The binder covers one face of a helix on a bacterial Crp/Fnr family transcriptional regulator, along with a few neighbouring residues. The surface runs from a pair of serines, past a lysine, into a hydrophobic stretch of leucine, isoleucine and tryptophan edged by polar and basic side chains.

Target sequence: MGSTATNSSSDSHQPLSVPDILDTLQRGELWMINARRKNGLILRKPYHVDFAGPGAIIGGLFDKEVVDIIPVGSLSLLRPGQSSERQKAYLIRRQWVKLLKQITDKPIPEQRAQVILNQFENWFDLETAAQLSDETFALLIGVLPQTVRRVRNRVNRSEI

Starting minibinder, 74 residues: MTREEIRRVAEEVVEELSEEIEELARSGPTPFQLQKLLNKLEREIAERIEDEEDAEYGKDLGMEIFEEKYDKQF

Co-folded model of the target and the binder:
């Protein structure tokens, strides 16, 4: 059976699966991450990883080369309706890109790990951040998974 | 309203918010703070325009003016 669901069946009107969402992005379709929910999308590309948080546009020019996606929290996607909604969502997406770049520009891998873990807990909550793997965070910030693991172990012990 | 009048409204609102925009840009804003500012910009434009289609056009212009003037600061 095929690895990715298609939109050609009558079931294409049902809630979209992760493979269906990926397919829409690869076709250049646009979505907005719901600004009122603690949710986001990690977007893997051939040479880097992007993150789109609440309010961000996804698809189109930003995400032509996406090869895989990882939802954060309970993903809620909206279609952009008006031109100003799209413009705003593009500006918000660029701010998410700049925020991640500020983290990845830090030269010390453990510092990157500490910052991303703290930021995801603040943006989404502790449970949602805890559900993301060390490997996922490592991809986002260009470190080894064991670096993330060490920092997580330190944080958990300090909360005692 | 004419398109020129709508543009003037958008320009006025951006100018009225200019100090707030510049302060936010200097502070290194989060995406959440930027969202809140942009929502305020749109709301203040829409409040000055009664017709819904004209208000949507005004919001489009406000985003364009904001982007032209401030994008590189954010």
């Amino acid at each position: 059976m095929g690895s990715t669901a298609t939109n050609s069946s009558s079931d294409s009107h049902q809630p979209l699966s992760v493979p269906d969402i990926l397919d829409t992005l690869q076709r250049g379709e646009l979505w907005m991450i719901n600004a009122r929910r603690k949710n986001g999308l990690i977007l893997r590309k051939p040479y880097h990883v992007d993150f789109a948080g609440p309010g961000a546009i996804i698809g189109g020019l930003f995400d032509k080369e996406v090869v895989d996606i990882i939802p954060v929290g309970s993903l809620s996607l909206l279609r952009p309706g008006q031109s100003s909604e799209r413009q705003k969502a593009y500006l918000i997406r660029r701010q998410w890109v700049k925020l991640l770049k500020q983290i990845t520009d830090k030269p010390i891998p453990e510092q990157r790990a500490q910052v991303i873990l703290n930021q995801f807990e603040n943006w989404f909550d502790l449970e949602t951040a805890a559900q993301l793997s060390d490997e996922t965070f490592a991809l986002l910030i260009g470190v080894l998974p064991q670096t993330v693991r060490r920092v997580r172990n330190r944080v958990n012990r300090s909360e005692i | 309203m004419t398109r020129e009048e709508i543009r003037r409204v958008a320009e006025e609102v951006v100018e009225e918010l200019s100090e707030e925009i510049e302060e936010l840009a200097r502070s290194g804003p989060t995406p959440f703070q930027l969202q809140k500012l942009l929502n305020k910009l749109e709301r203040e434009i829409a409040e000055r325009i009664e017709d819904e289609e004209d208000a949507e056009y005004g919001k489009d212009l406000g985003m364009e003016i904001f982007e032209e003037k401030y994008d590189k600061q954010f």

All structures and binding effects here come from computer modelling, and none has been measured.

In the starting model, the binder's second helix lies along the target from Trp96 to Ser84, and its third helix runs back alongside, toward target Arg94. Each mutant is built on the baseline, meaning the best design so far, and compared with it. Mutations always refer to the binder.

## Mutant 1: Gln35Met

From what the model says, Gln35Met likely diminishes binding, so the baseline stands. Gln35, in the second helix, rests against target Ile92. Methionine looks like a reasonable partner for isoleucine, yet the mutant cannot be placed reliably on the target. The site may prefer a polar tip, though the original contact does not explain the loss.

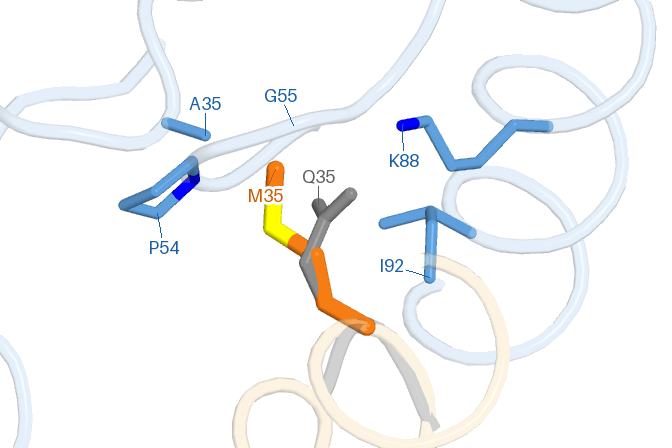
Gln35Met laid onto the baseline pose near target Lys88 and Ile92, with the old side chain gray, the new one orange and target residues blue. Dashes in these pictures mark polar contacts in a single prediction; some don't hold up in repeat predictions, and the text doesn't count them.

## Mutant 2: Asp71Gly

Swapped into the baseline, Asp71Gly is predicted to boost binding, and it is carried forward. Asp71, late in the third helix, forms a salt bridge with target Arg94, whereas glycine hydrogen-bonds to that arginine through its backbone. Glycine's flexibility may let the end of the helix settle more comfortably against the target, outweighing the lost charge pair.

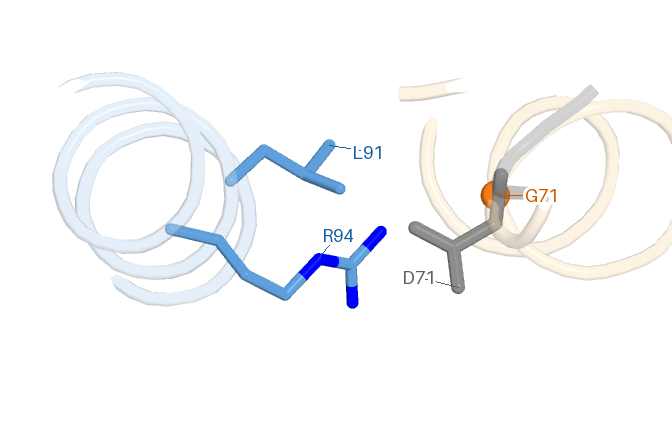
Asp71Gly beside target Leu91 and Arg94.

## Mutant 3: Asn39Gln + Glu56Thr + Phe74Lys

Against the target, Asn39Gln + Glu56Thr + Phe74Lys is expected to perform far worse than the baseline and is dropped. Gln39 loses the hydrogen bond that asparagine makes to target Lys88. Thr56 only grazes target Gln82, against which glutamate packs, and the terminal Lys74 gives up a backbone hydrogen bond to target Lys98, perhaps through charge repulsion. Every site loses something, so no single mutation can be blamed.

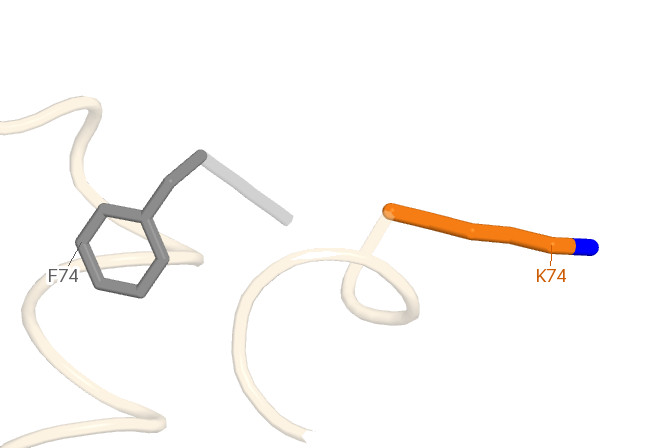
Phe74Lys, with the old binder laid onto the new pose and no target residue close enough to draw.

## Mutant 4: Phe66Val

Predicted binding strength for Phe66Val is far lower than for the baseline. Phe66 reaches from the third helix to target Leu91, in the middle of the covered surface. With valine, the model finds no convincing arrangement of the complex. A short, beta-branched side chain probably cannot span that gap, and it is also less suited to a helix.

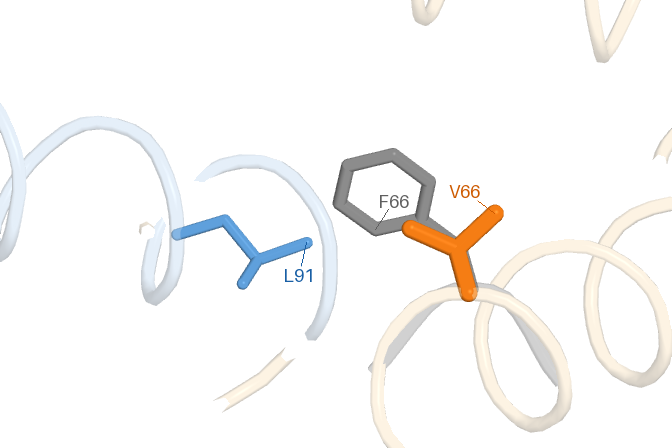
Phe66Val laid onto the baseline pose beside target Leu91.

## Mutant 5: Met63Thr

The model suggests that Met63Thr weakens binding, so methionine stays. Met63 lies across target Ser84, Gln87 and Lys88, while threonine touches Gln87 and Leu91. Elsewhere, binder Asp60 gains a hydrogen bond to target Ser83, but binder Glu42 loses its bond to Ser84. The long, flexible methionine seems to fill this part of the interface better.

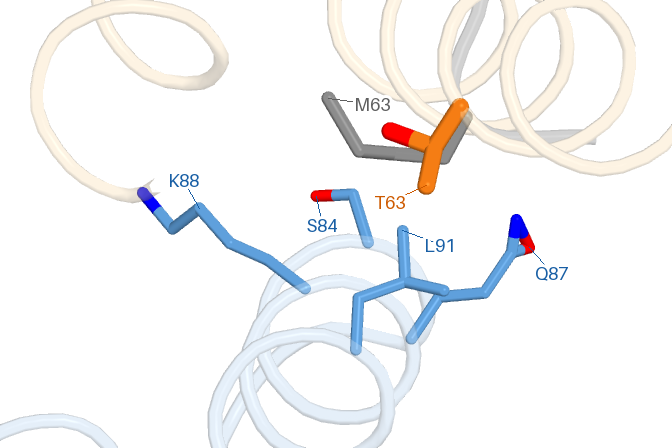
Met63Thr among target Ser84, Gln87, Lys88 and Leu91.

## Mutant 6: Phe32Tyr

Introduced into the baseline, Phe32Tyr impairs modelled binding and is not kept. Phe32, near the start of the second helix, nestles against target Pro54, Trp96 and Trp123. The mutant docks differently, with Tyr32 against target Tyr47 instead. The added hydroxyl is plausibly unwelcome in that nonpolar cluster, where it would have to shed water.

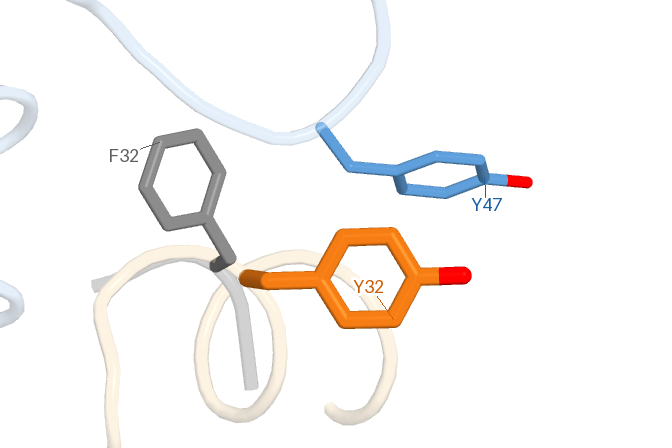
Phe32Tyr near target Tyr47, with the old binder laid onto the new pose.

## Mutant 7: Leu34Tyr + Glu64Ala + Phe74Tyr

The Leu34Tyr + Glu64Ala + Phe74Tyr mutant is computed to perform far worse than the baseline. Beforehand, Leu34 sits against target Ile92 and Gln95, Glu64 skims target Gln87, and the Phe74 backbone bonds to target Lys98. Afterward, there is no dependable pose to inspect. Crowding by tyrosine at position 34 is one possibility, but the mutations are not tested separately.

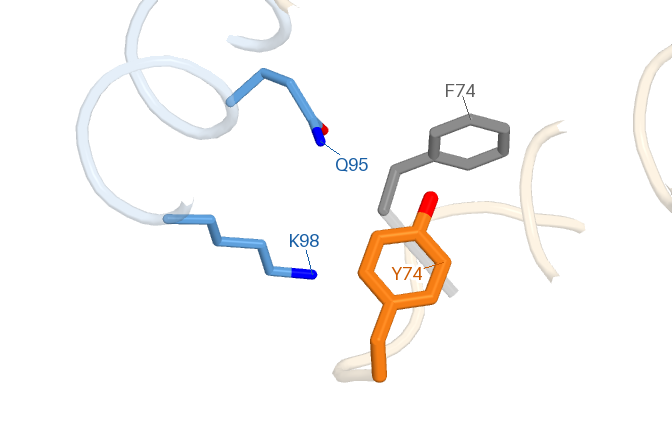
Phe74Tyr laid onto the baseline pose near target Gln95 and Lys98.

## Mutant 8: Pro31Tyr

For Pro31Tyr, computed binding strength falls far below the baseline. Pro31 sits at the head of the second helix and fits against target Gln95, Trp96 and Leu99. The model cannot settle on a placement for the mutant. Proline is compact and suits a helix's first turn, so a large aromatic ring could spoil both the fit and the local geometry.

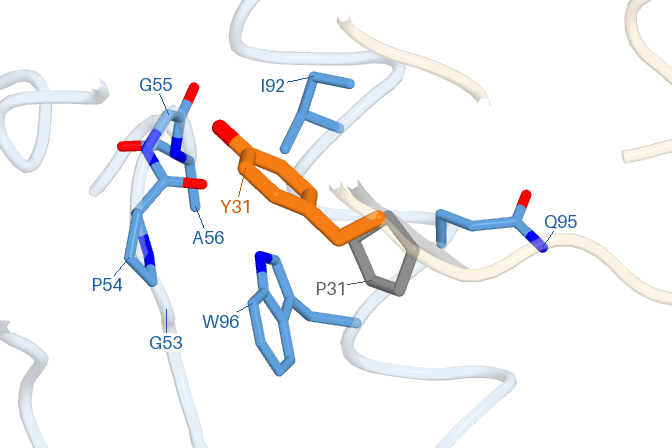
Pro31Tyr laid onto the baseline pose near target Pro54, Ile92, Gln95 and Trp96.

## Mutant 9: Glu42Asp

According to the model, Glu42Asp likely diminishes binding, and the baseline is unchanged. Glu42, in the second helix, hydrogen-bonds to target Ser84 and both lies against and forms a salt bridge with target Lys88. Aspartate keeps only the salt bridge.

Nearby, target Leu91 trades binder Leu38 for Leu34, binder Asn39 loses its bond to Lys88, and binder Asp60 gains one to Ser84. Since the charge is conserved, shorter reach is the likely problem.

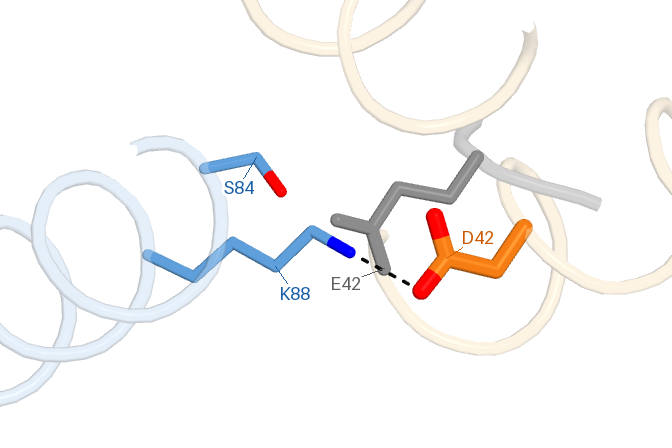
Glu42Asp beside target Ser84 and Lys88.

## Mutant 10: Asp60His

Placed in the baseline, Asp60His is predicted to impair binding severely. Asp60, in the third helix, tucks against target Ser83 and Ser84 and hydrogen-bonds to the Ser84 backbone. Histidine leaves the binder's position uncertain. A small carboxylate suits the exposed backbone amides at the start of a helix, and a bulkier, mostly neutral ring is probably a poor substitute.

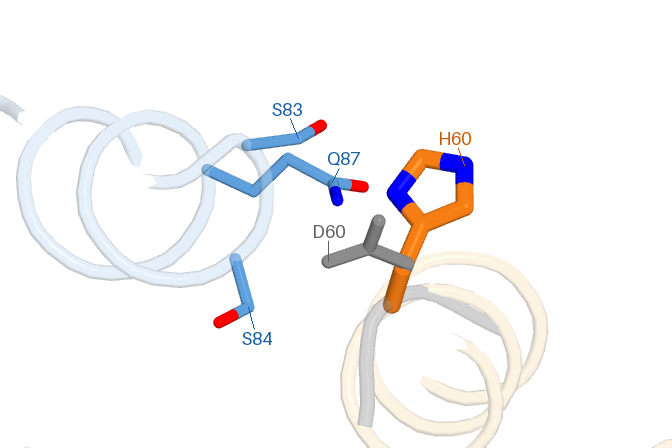
Asp60His laid onto the baseline pose near target Ser83, Ser84 and Gln87.

## Mutant 11: Pro31Tyr + Lys59His + Glu67Ala

Against the target, Pro31Tyr + Lys59His + Glu67Ala fares far worse than the baseline in the prediction. The mutations remove the proline beside target Trp96, a lysine that brushes target Ser84, and a glutamate that forms a salt bridge with target Arg94. No trustworthy complex emerges. Pro31Tyr is very damaging alone, so this says little about the other two mutations.

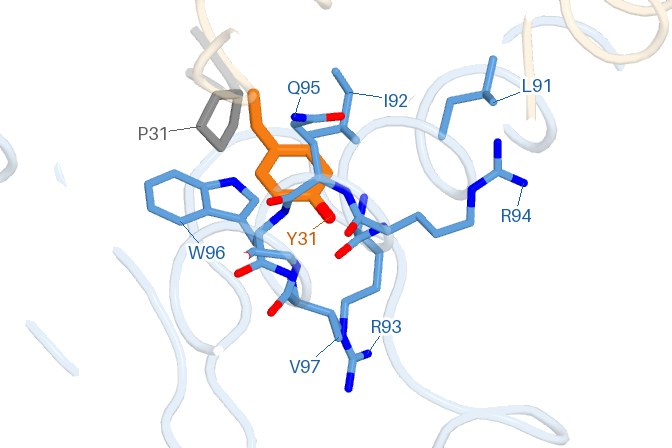
Pro31Tyr in the triple mutant, laid onto the baseline pose near target Ile92, Gln95 and Trp96.

## Mutant 12: Asp60Ser

Modelled binding strength for Asp60Ser is much lower than for the baseline. Aspartate's hold on target Ser83 and Ser84 again gives way to an unresolved pose. Serine is small and can hydrogen-bond, so bulk alone cannot explain both losses at this position. Aspartate's charge and geometry appear to be what counts.

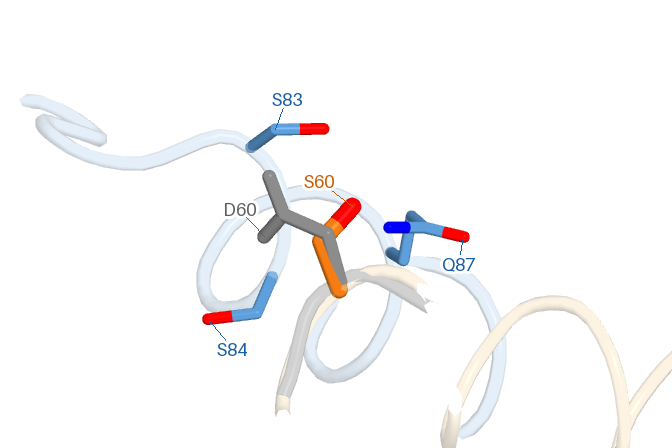
Asp60Ser laid onto the baseline pose beside target Ser83, Ser84 and Gln87.

## Mutant 13: Lys36Arg

From what the model says, Lys36Arg likely enhances binding, and it joins Asp71Gly in the baseline. Neither lysine nor arginine at this second-helix position makes lasting contact with the target. A backbone hydrogen bond appears between binder Asp60 and target Gln87, but the contacts do not show how the mutation would cause it. Any benefit may be indirect.

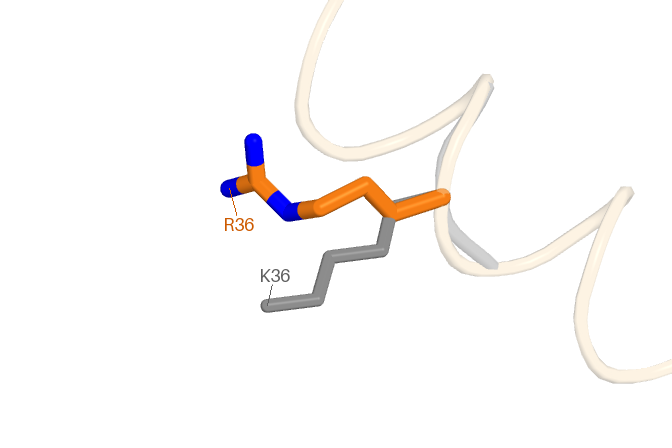
Lys36Arg, with no target residue close enough to draw.

## Mutant 14: Glu42Tyr

Swapped into the baseline, Glu42Tyr is expected to impair binding sharply and is set aside. Tyrosine still leans on target Lys88 and now hydrogen-bonds to the backbone of target Ser84, but the salt bridge is gone. Binder Asp60 also loses its contact with target Ser83 and its bond to Gln87. Leaving Lys88 without a charge partner while inserting a large ring could account for the drop.

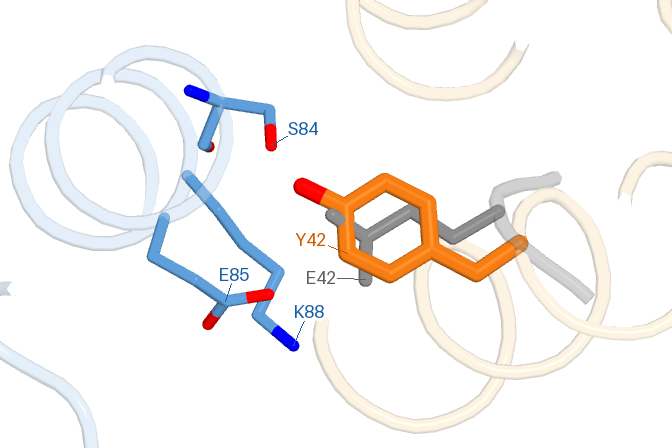
Glu42Tyr beside target Ser84, Glu85 and Lys88.

## Mutant 15: Glu67Gly

The Glu67Gly mutant is predicted to perform far worse than the baseline. Glu67 pairs with target Arg94, and with glycine there the model offers no credible docking. Unlike position 71, this site lies deeper within the third helix, so glycine may cost helix stability as well as the salt bridge.

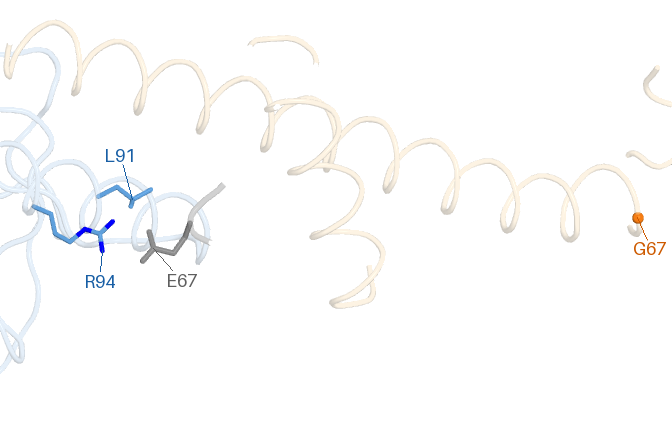
Glu67Gly laid onto the baseline pose near target Leu91 and Arg94.

## Mutant 16: Asn39Asp + Glu42Leu + Glu52Pro

Computed binding strength for Asn39Asp + Glu42Leu + Glu52Pro is higher than for the baseline, and all three mutations are carried forward. At position 39, a hydrogen bond to target Lys88 becomes a salt bridge. Leu42 gives up glutamate's hold on Lys88 and its hydrogen bond to target Ser84, resting against that serine instead. Position 52 has no stable target contact before or after, though proline may suit the start of the third helix.

In effect, the charge partner for Lys88 moves one helical turn, which may free position 42 for a medium-sized nonpolar residue. The gain belongs to the set, and it comes even though binder Asp60 loses its contacts with target Ser83 and Gln87.

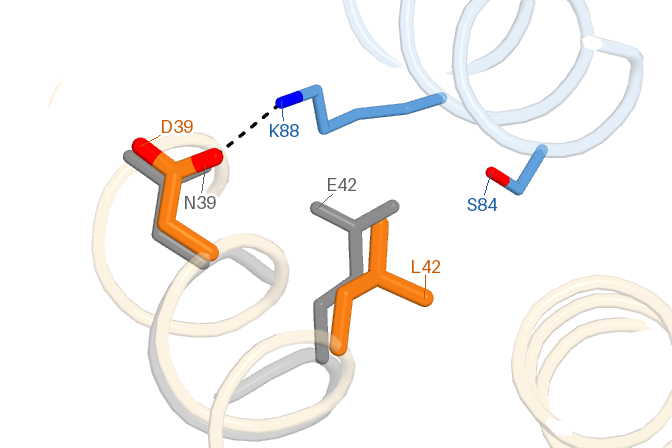
Glu42Leu and Asn39Asp beside target Ser84 and Lys88.

## Mutant 17: Glu56Ser

Going by the model, Glu56Ser likely has little or no effect on binding, so glutamate stays. Glu56 lies against Gln82 in a target loop, which the shorter serine hardly reaches. Binder Lys59 picks up a hydrogen bond to that glutamine, possibly compensating at this edge of the interface.

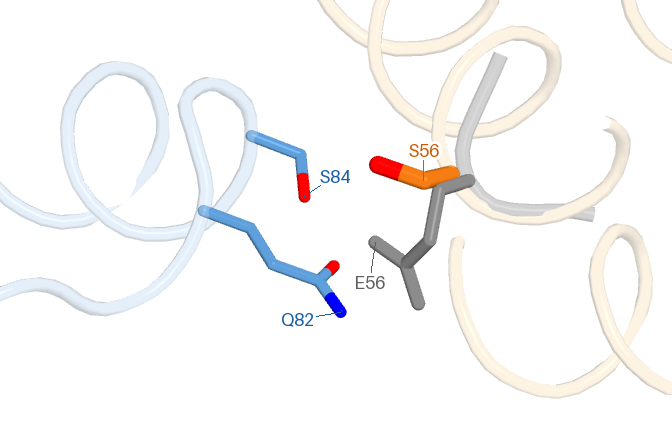
Glu56Ser near target Gln82 and Ser84.

## Mutant 18: Leu34Ala + Gln35Glu + Phe66Leu

Added to the baseline, Leu34Ala + Gln35Glu + Phe66Leu impairs predicted binding and is not kept. Leu34 covers target Leu91, Ile92 and Gln95, while alanine only skims the latter two. Leu66 likewise keeps little of phenylalanine's contact with Leu91.

Glu35 retains target Ile92, reaches target Ala35 and forms a salt bridge with Lys88, and binder Leu38 gains contact with Ile92. Thinner hydrophobic packing plausibly outweighs these additions, although the individual effects cannot be separated.

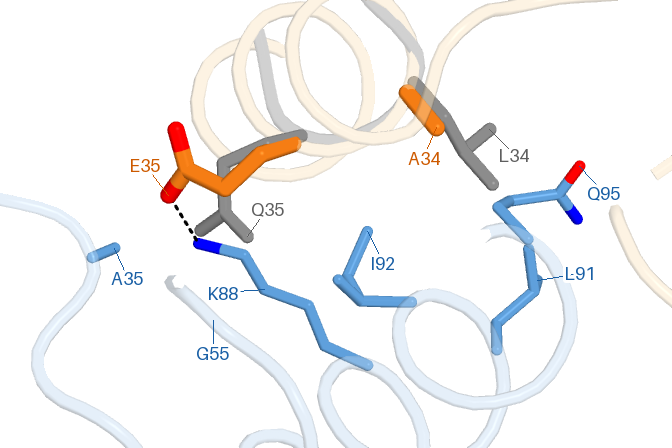
Gln35Glu and Leu34Ala near target Ala35, Lys88, Leu91, Ile92 and Gln95.

## The resulting design

The best design overall carries Lys36Arg + Asn39Asp + Glu42Leu + Glu52Pro + Asp71Gly. It is predicted to bind far better than the start, and its interface is modelled with confidence.

Final sequence: MTREEIRRVAEEVVEELSEEIEELARSGPTPFQLQRLLDKLLREIAERIEDPEDAEYGKDLGMEIFEEKYGKQF

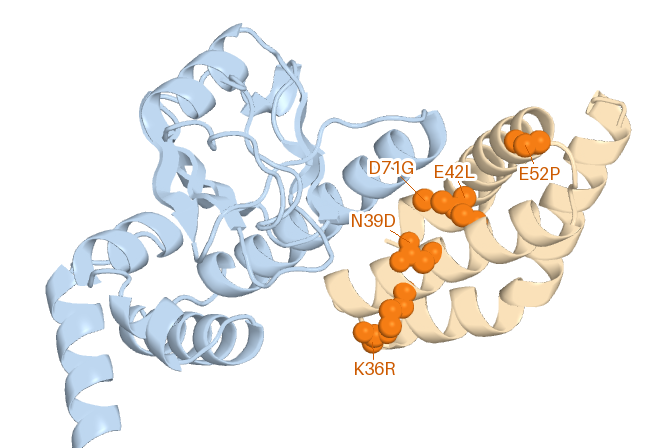
The whole final complex, with the target pale blue, the binder pale orange and side chains that differ from the start as orange spheres.

## What this target wants from a binder

The predictions favor closely fitted nonpolar side chains along the target helix. Binder Pro31 and Phe32 suit the patch around target Trp96, while binder Leu34, Leu38 and Phe66 surround target Leu91. Binder Met63 spans target Ser84 to Lys88, and glutamine at position 35 does better than methionine beside target Ile92.

Around that core, they favor well-placed acids: Asp60 at the backbone of target Ser84, Glu67 opposite target Arg94, and a partner for target Lys88, best supplied here by Asp39 in a design that also carries Leu42 and Pro52. Glycine at 71 and arginine at 36 are also preferred, and position 56 tolerates serine.

The changes to avoid, on these predictions, are tyrosine at 31, 32 or 42, aspartate in place of Glu42, short branched residues at 63 or 66, and loss of the carboxylate at 60 or 67.